# Designing a nanobody against an HxlR family regulator

The target is a DNA-binding HxlR family transcriptional regulator from Actinomycetes.

Target sequence: MSIAIDVVGGKWKLHLMWVLAEGPQRFGQIRRLLTGVSEKVLAENLRHLEAAGVVHREIYPEIPPRVEYSLTPRGEELSEALSALEAWGDKHRDHVLSCELSTA

Starting nanobody, numbered sequentially along the chain: EVQVVESGGGLVQPGGSLRLSCAASGFKHFGLLVILGWYRQAPGNQHERVAIIFDDGTTHYPDSVKGRFTISRDNAKNTGYLQMNSLKSEDTAVYYCAAFDLVDDFKVYWGQGTQVTVSS

Structure prediction before any mutation:
């Protein structure tokens, strides 16, 4: 759990996992899908996910060069795990919110 | 405003070396989002890519220059370089630096070109 949180922690990394689950994307495509993220923050988060081995960066040496980001097999496994957590949260939403109000 | 300016061209004998510089200014995130390439055009020919360096330092070369040319960058100075060794007469061309901003992957910023002439 703590290793997975370290990989996807922060405001934008989960959104990136979501966007890339649909297939390879160019930087501009990702930015248009993630409204409000700065170019610098997006680039830094993509490099972090690449360094963690969950995102792959493919370089096509055309003119001009084309660069695409996608999930690695490790990233696909993580995406499935995150989907399972989201499903659990959706299923138990009302109960969890009730408990939060009781403890707040 | 974005500008790309080459320097370092000149006349050199076969087997010699030259180092070209590419000064890139006006980019907001040069070290994060900008890819540099060197291209050349001899009279009557189309542009040929001779080197490309990505923001992460990854490089690519065609076989015609591999082992002889080295592209590099100094992100602190917003500058790229092309070290050309073992020059041949076939390397004679106008050399252009190009900058590609990943934010707008269809826009290319070209320099004015610098002449490299390899002749005895």
């Amino acid at each position: 759990m703590s290793i997975a949180i370290d990989v996807v922690g922060g405001k934008w990394k989960l959104h990136l996992m979501w966007v890339l689950a649909e297939g390879p994307q160019r930087f501009g495509q990702i930015r248009r899908l993630l409204t409000g993220v700065s170019e610098k923050v997006l680039a830094e988060n993509l490099r972090h996910l690449e360094a963690a081995g969950v995102v792959h960066r493919e370089i096509y040496p055309e003119i001009p060069p084309r660069v695409e980001y996608s999930l690695t097999p490790r990233g696909e496994e993580l995406s499935e795990a995150l989907s399972a957590l989201e499903a659990w949260g959706d299923k138990h939403r009302d109960h969890v919110l009730s408990c939060e109000l009781s403890t707040a | 405003e974005v500008q790309v300016v080459e320097s370092g061209g000149g006349l050199v004998q076969p087997g010699g070396s030259l180092r070209l510089s590419c000064a890139a200014s006006g980019f907001k995130h040069f070290g994060l989002l900008v890819i540099l390439g060197w291209y050349r055009q001899a009279p009557g020919n189309q542009h040929e890519r001779v080197a490309i360096i990505f923001d992460d330092g990854t490089t690519h070369y065609p076989d015609s220059v591999k082992g002889r040319f080295t592209i590099s960058r100094d992100n602190a100075k917003n500058t790229g370089y092309l070290q050309m060794n073992s020059l041949k007469s076939e390397d004679t061309a106008v050399y252009y630096c190009a900058a590609f901003d990943l934010v707008d992957d269809f826009k290319v910023y070209w320099g004015q070109g610098t002449q490299v002439t390899v002749s005895s």

Nothing here was measured; every structure and every effect on binding is a computed prediction.

## 1. Thr58→Phe

Is the Thr58→Phe mutant predicted to bind more tightly than its parent sequence, the starting nanobody?

Result: No, less tightly. Thr58, in the binder's CDR2 loop, only grazes target Ile59. The mutant cannot be placed reliably on the target, so its contacts offer no explanation.

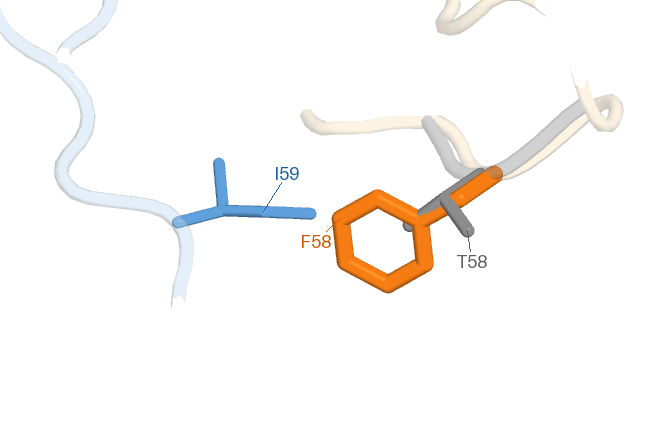
Thr58→Phe beside target Ile59, with the old side chain gray, the new one orange and target residues blue. In every panel, a dashed line is a polar contact in that particular model; some don't hold up in repeat predictions, and the text doesn't count them.

## 2. His29→Lys and Val103→Tyr

True or false: His29→Lys with Val103→Tyr weakens predicted binding.

Result: True. In the parent sequence, CDR1's His29 brushes target Glu39 and Lys40, while CDR3's Val103 rests against target Phe27 and Glu39. The mutant has no trustworthy modelled position, and neither substitution can be blamed alone.

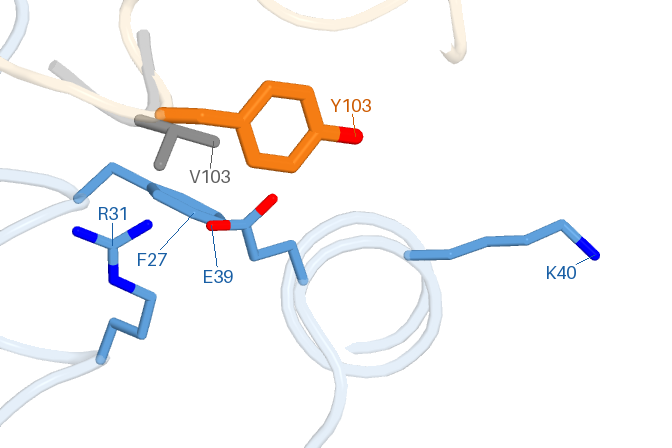
Val103→Tyr with target Phe27, Arg31, Glu39 and Lys40.

## 3. His29→Asn and Gly31→Asp

Is the mutant carrying His29→Asn and Gly31→Asp predicted to bind more strongly?

Result: Yes, it appears stronger, and both CDR1 substitutions enter the parent sequence. Asn29 skims target Glu39 and Lys40 as histidine did, while Asp31 loses glycine's faint contact with target Arg47. Elsewhere, binder Thr58 settles against target Ile59. The benefit may be indirect, since the local contacts do not explain it.

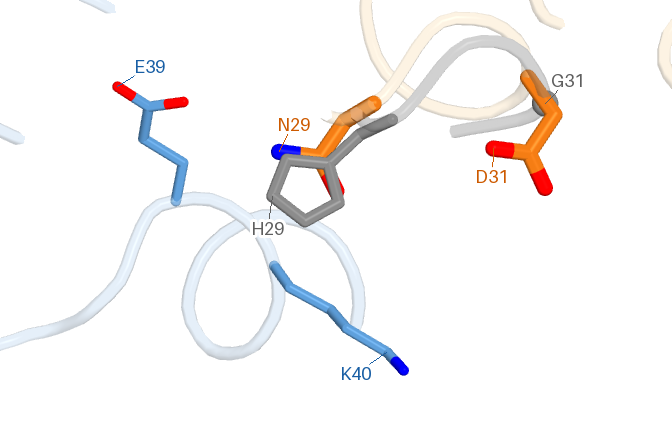
His29→Asn and Gly31→Asp with target Glu39 and Lys40.

## 4. Phe106→Asp

What does Phe106→Asp do to predicted affinity?

Result: It leaves it about unchanged, and the parent sequence stays. Phe106 in CDR3 only just reaches target Arg26. Aspartate could in principle pair with that arginine, but it forms no lasting contact.

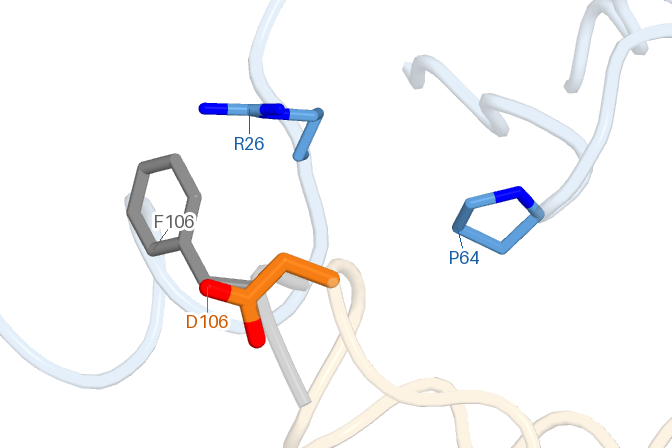
Phe106→Asp with target Arg26 and Pro64.

## 5. His60→Phe

Does the modelled His60→Phe mutant bind more tightly than the parent sequence?

Result: Yes, more tightly, and Phe60 is kept. His60 in CDR2 lies against target Pro61; phenylalanine holds that contact and adds target Ile59. A nonpolar ring probably suits these two nonpolar side chains better. Binder Arg49, in the framework, also gains a hydrogen bond to the backbone of target Glu62.

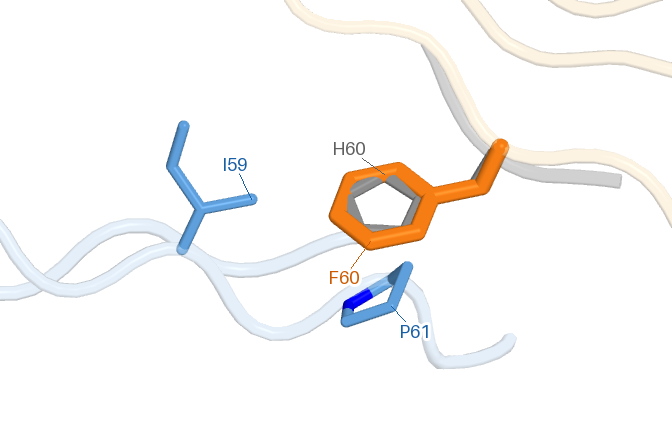
His60→Phe with target Ile59 and Pro61.

## 6. Thr58→Pro and Leu102→His

True or false: Thr58→Pro with Leu102→His is expected to weaken binding.

Result: True, by a wide margin. Pro58 loses threonine's contact with target Ile59. In CDR3, His102 leaves target Val67 for Phe27 and hydrogen-bonds to target Tyr69. Binder Ile35 also loses target Pro65, and binder Asp56 ends up near the like-charged target Glu50. Proline may distort CDR2, but the two effects cannot be separated.

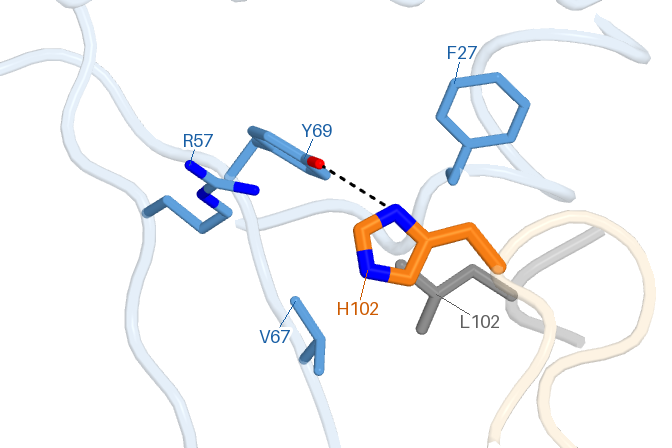
Leu102→His with target Phe27, Arg57, Val67 and Tyr69.

## 7. Asp56→Tyr and Leu102→Val

Are Asp56→Tyr and Leu102→Val together predicted to strengthen binding?

Result: No, it appears far weaker. Tyr56 in CDR2 hydrogen-bonds to target Arg47 and Glu50 but gives up aspartate's salt bridge to target Arg57, and binder Asp55 loses its bridge to Arg47. Val102 shifts from target Val67 to Phe27. The lost charge pairs are a plausible cause, though the valine may contribute.

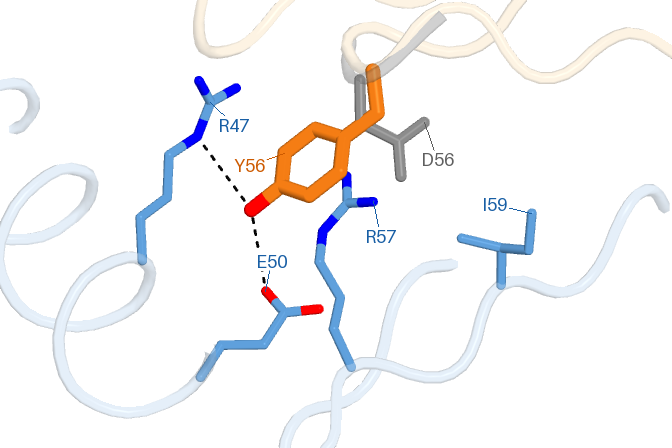
Asp56→Tyr with target Arg47, Glu50, Arg57 and Ile59.

## 8. Phe100→Tyr

How does Phe100→Tyr affect computed affinity?

Result: It raises it, and Tyr100 joins the parent sequence. Either ring at this CDR3 position sits against target Pro64 and Pro65, and aromatic faces generally pair well with proline. The added hydroxyl has no evident target partner, so the contacts leave the gain unexplained.

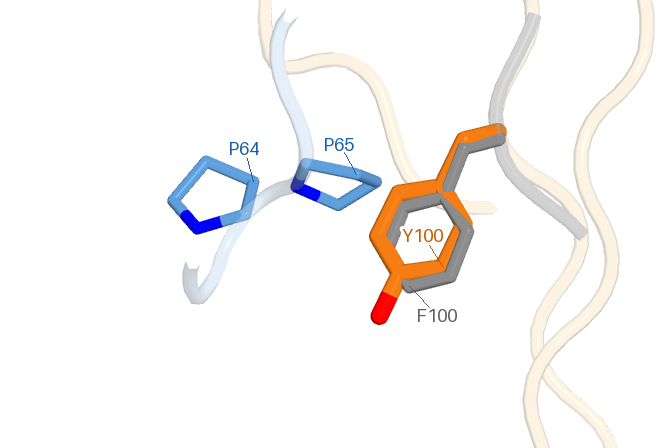
Phe100→Tyr with target Pro64 and Pro65.

## 9. Asn29→Tyr and Asp55→Pro

With Asn29→Tyr and Asp55→Pro, is the nanobody expected to bind more tightly?

Result: No, much less tightly. Asn29 now leans on target Lys40, and tyrosine adds target Glu39. In CDR2, however, Pro55 forfeits aspartate's salt bridges to target Arg47 and Arg57. Removing that charge while constraining the backbone probably hurts, although neither substitution is tested alone.

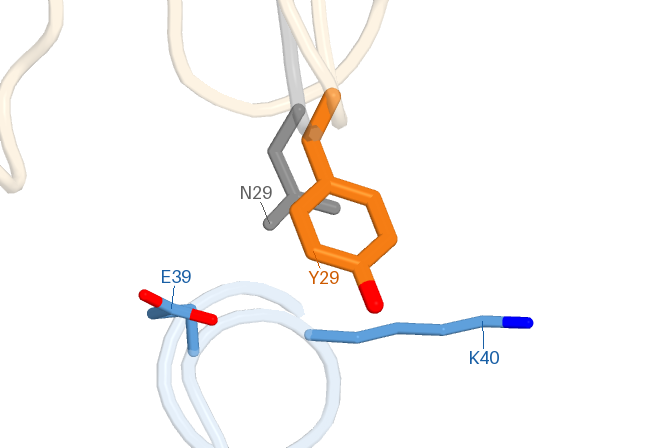
Asn29→Tyr with target Glu39 and Lys40.

## 10. Phe54→Leu

True or false: Phe54→Leu makes the nanobody a weaker binder in the prediction.

Result: True, far weaker. Phe54 in CDR2 spans a nonpolar patch formed by target Ile59, Pro61, Pro65 and Val67. Leucine makes only glancing contact with target Arg57 and Ile59, and binder Ile35 loses target Pro65. Being hydrophobic is apparently not enough here; the patch seems to need the ring's breadth.

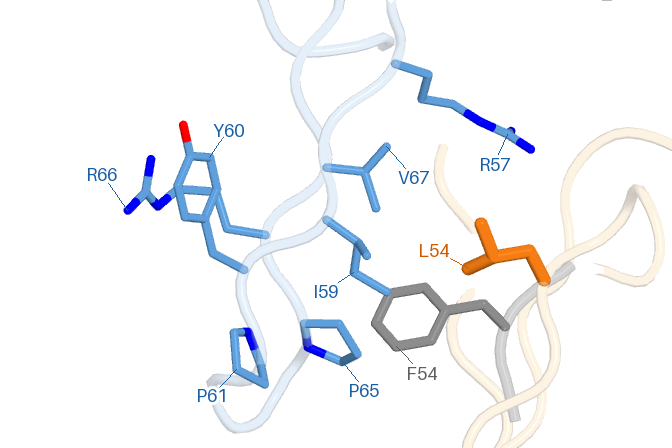
Phe54→Leu with target residues including Ile59, Pro61, Pro65 and Val67.

## 11. Phe60→Ile

Is the Phe60→Ile mutant predicted to bind more strongly?

Result: No, it appears weaker. Isoleucine loses target Ile59 and scarcely reaches target Pro61, which also slips away from binder Phe54. Phenylalanine may outdo both histidine and isoleucine here because it combines a flat ring with a nonpolar surface.

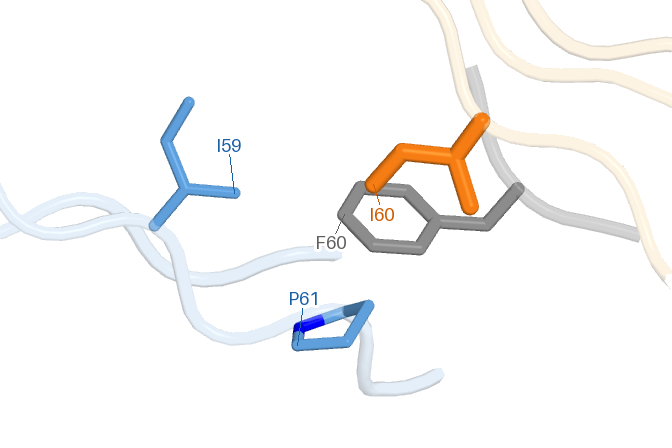
Phe60→Ile with target Ile59 and Pro61.

## 12. Phe54→Tyr and Asp105→Trp

What do Phe54→Tyr and Asp105→Trp do to predicted affinity?

Result: They lower it sharply. Tyr54 keeps most of the nonpolar patch and hydrogen-bonds to the backbone of target Tyr60, but loses target Pro61. Trp105 in CDR3 lies against target Arg26 and Pro64, without aspartate's salt bridges to target Arg26 and Arg32. The hydroxyl, tryptophan's bulk or both could be responsible.

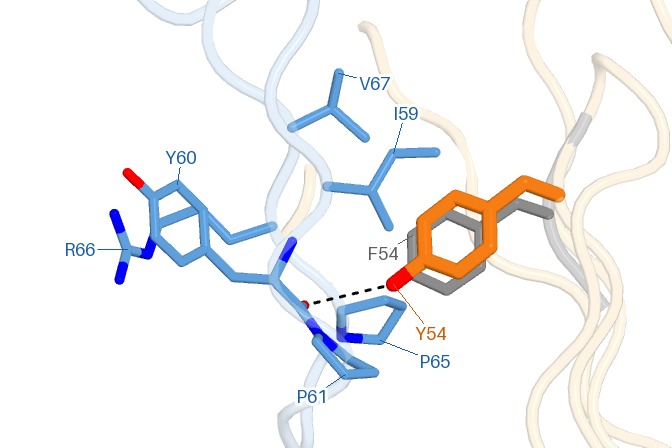
Phe54→Tyr with target residues including Ile59, Tyr60, Pro61 and Pro65.

## 13. Val34→Gly and Phe106→Asp

Is the mutant with Val34→Gly and Phe106→Asp computed to bind more tightly?

Result: No, about as tightly, and neither substitution is kept. Position 34 in CDR1 has no stable target contact as valine or glycine. Phe106 now rests on target Pro64, but aspartate's loss of that contact appears to cost little.

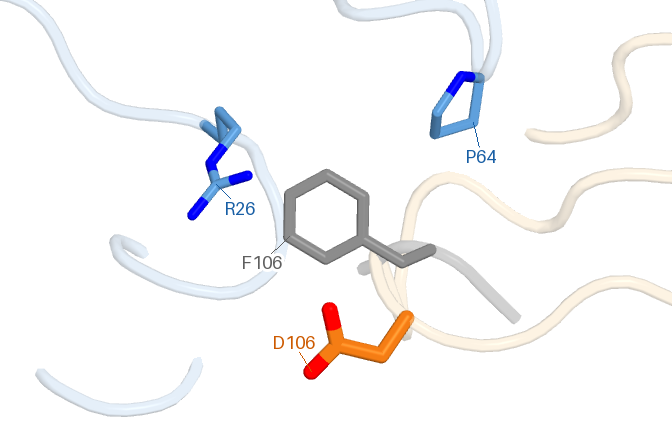
Phe106→Asp with target Arg26 and Pro64.

## 14. Asp105→Gln

True or false: Asp105→Gln weakens modelled binding.

Result: False; it hardly shifts, and Asp105 stays. Glutamine still lies against target Arg26 but cannot form the salt bridges to Arg26 and Arg32. Those may be dispensable, or offset as binder Asp31 gains a backbone hydrogen bond to target Arg47 and binder Leu33 meets target Glu39. Lost charge alone therefore seems unlikely to explain mutant 12.

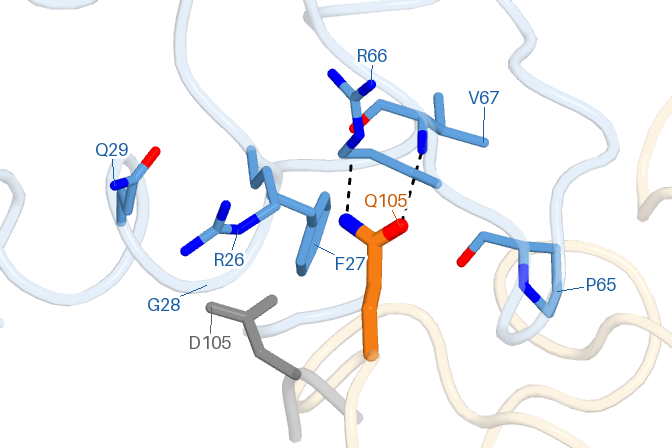
Asp105→Gln with target residues including Arg26, Phe27 and Gln29.

## 15. Asp31→Leu and Leu102→Thr

Is stronger binding predicted for Asp31→Leu with Leu102→Thr?

Result: No, it appears much weaker. Leu31 loses a marginal contact with target Arg47. Thr102 gives up target Val67 and only brushes target Phe27 and Gly28. A small polar side chain may suit this nonpolar spot poorly, but position 31 could also matter, having changed in the improved mutant 3.

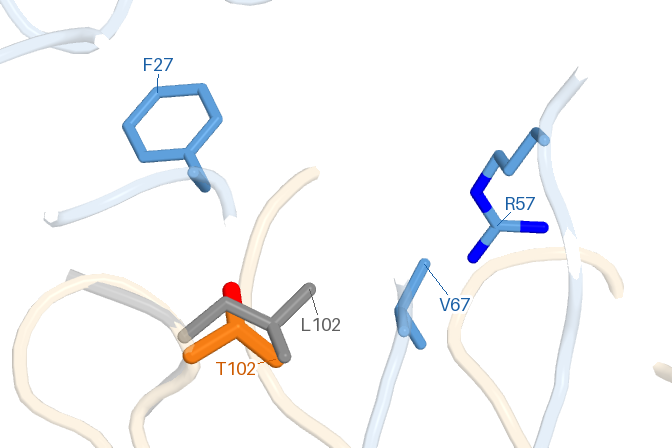
Leu102→Thr with target Phe27, Arg57 and Val67.

## 16. Leu102→Ile

What happens to expected affinity with Leu102→Ile?

Result: It stays about level, and Leu102 remains. Isoleucine, equally large and nonpolar, trades target Val67 for Phe27, while binder Phe106 picks up Val67. Histidine and valine made the same trade at position 102, so that shift alone probably does not explain mutants 6 and 7.

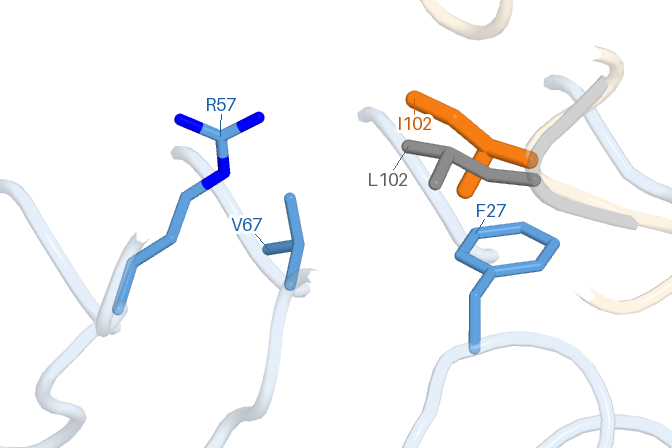
Leu102→Ile with target Phe27, Arg57 and Val67.

## 17. Leu33→Trp

Is the Leu33→Trp mutant predicted to bind more tightly than the parent sequence?

Result: No, far less tightly. Tryptophan at this CDR1 position touches target Phe27 and Ala43, just as leucine does. However, binder Leu32 loses Ala43, and binder Asp55 loses its salt bridge to target Arg47. The larger side chain seems to push other binder residues off the target helix.

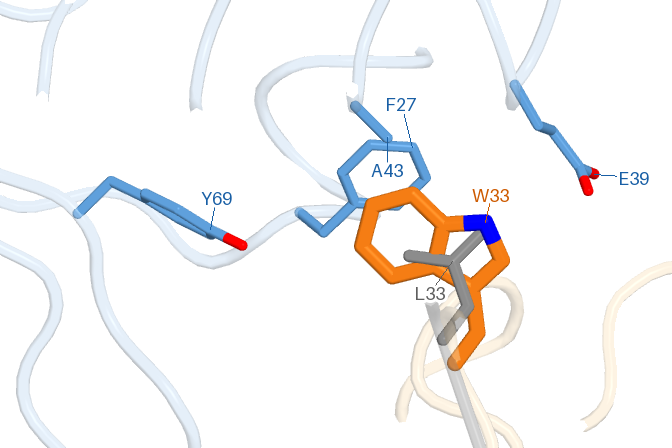
Leu33→Trp with target Phe27, Glu39, Ala43 and Tyr69.

## 18. Lys28→Thr

True or false: Lys28→Thr weakens predicted binding.

Result: False; it changes little, and Lys28 stays. Both side chains at this CDR1 position merely graze target Glu39, so there is no salt bridge to lose.

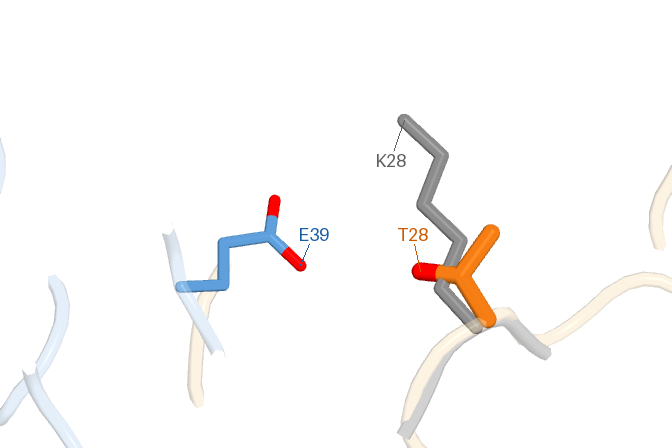
Lys28→Thr with target Glu39.

## The final design

The best design carries His29→Asn, Gly31→Asp, His60→Phe and Phe100→Tyr. It is predicted to bind far better than the starting nanobody, with moderate confidence in the modelled interface.

Final sequence: EVQVVESGGGLVQPGGSLRLSCAASGFKNFDLLVILGWYRQAPGNQHERVAIIFDDGTTFYPDSVKGRFTISRDNAKNTGYLQMNSLKSEDTAVYYCAAYDLVDDFKVYWGQGTQVTVSS

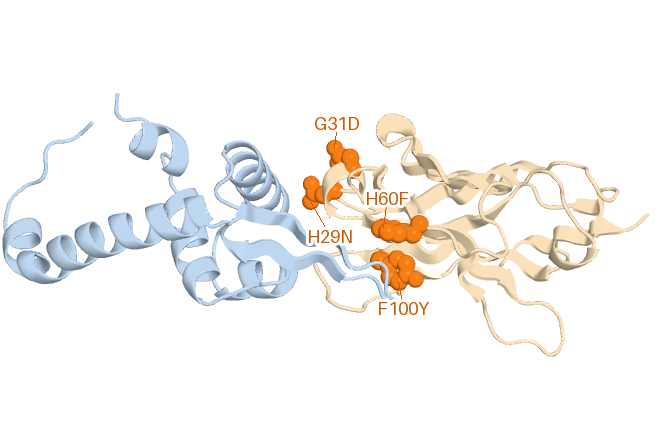
The final complex, with the target pale blue, the binder pale orange and side chains that differ from the start as orange spheres.

## What this target wants

The predictions favor aromatic rings over the target's proline-rich stretch from Ile59 to Val67: phenylalanine at binder positions 54 and 60, and tyrosine at 100. Binder Ile35 and Ile52 add packing there, while Arg49 hydrogen-bonds to the target backbone.

They also favor medium-sized nonpolar side chains near target Phe27 and Val67, with leucine at 33 and leucine or isoleucine at 102. Binder Asp55 and Asp56, opposite target Arg47 and Arg57, look worth keeping, as do Asn29 and Asp31, though this evidence comes from paired substitutions. Binder positions 28, 105 and 106 tolerate threonine, glutamine and aspartate, respectively.

The predictions argue against aliphatic replacements at 54 or 60 and tryptophan at 33. Less certainly, they also disfavor proline at 55 or 58 and polar side chains at 102.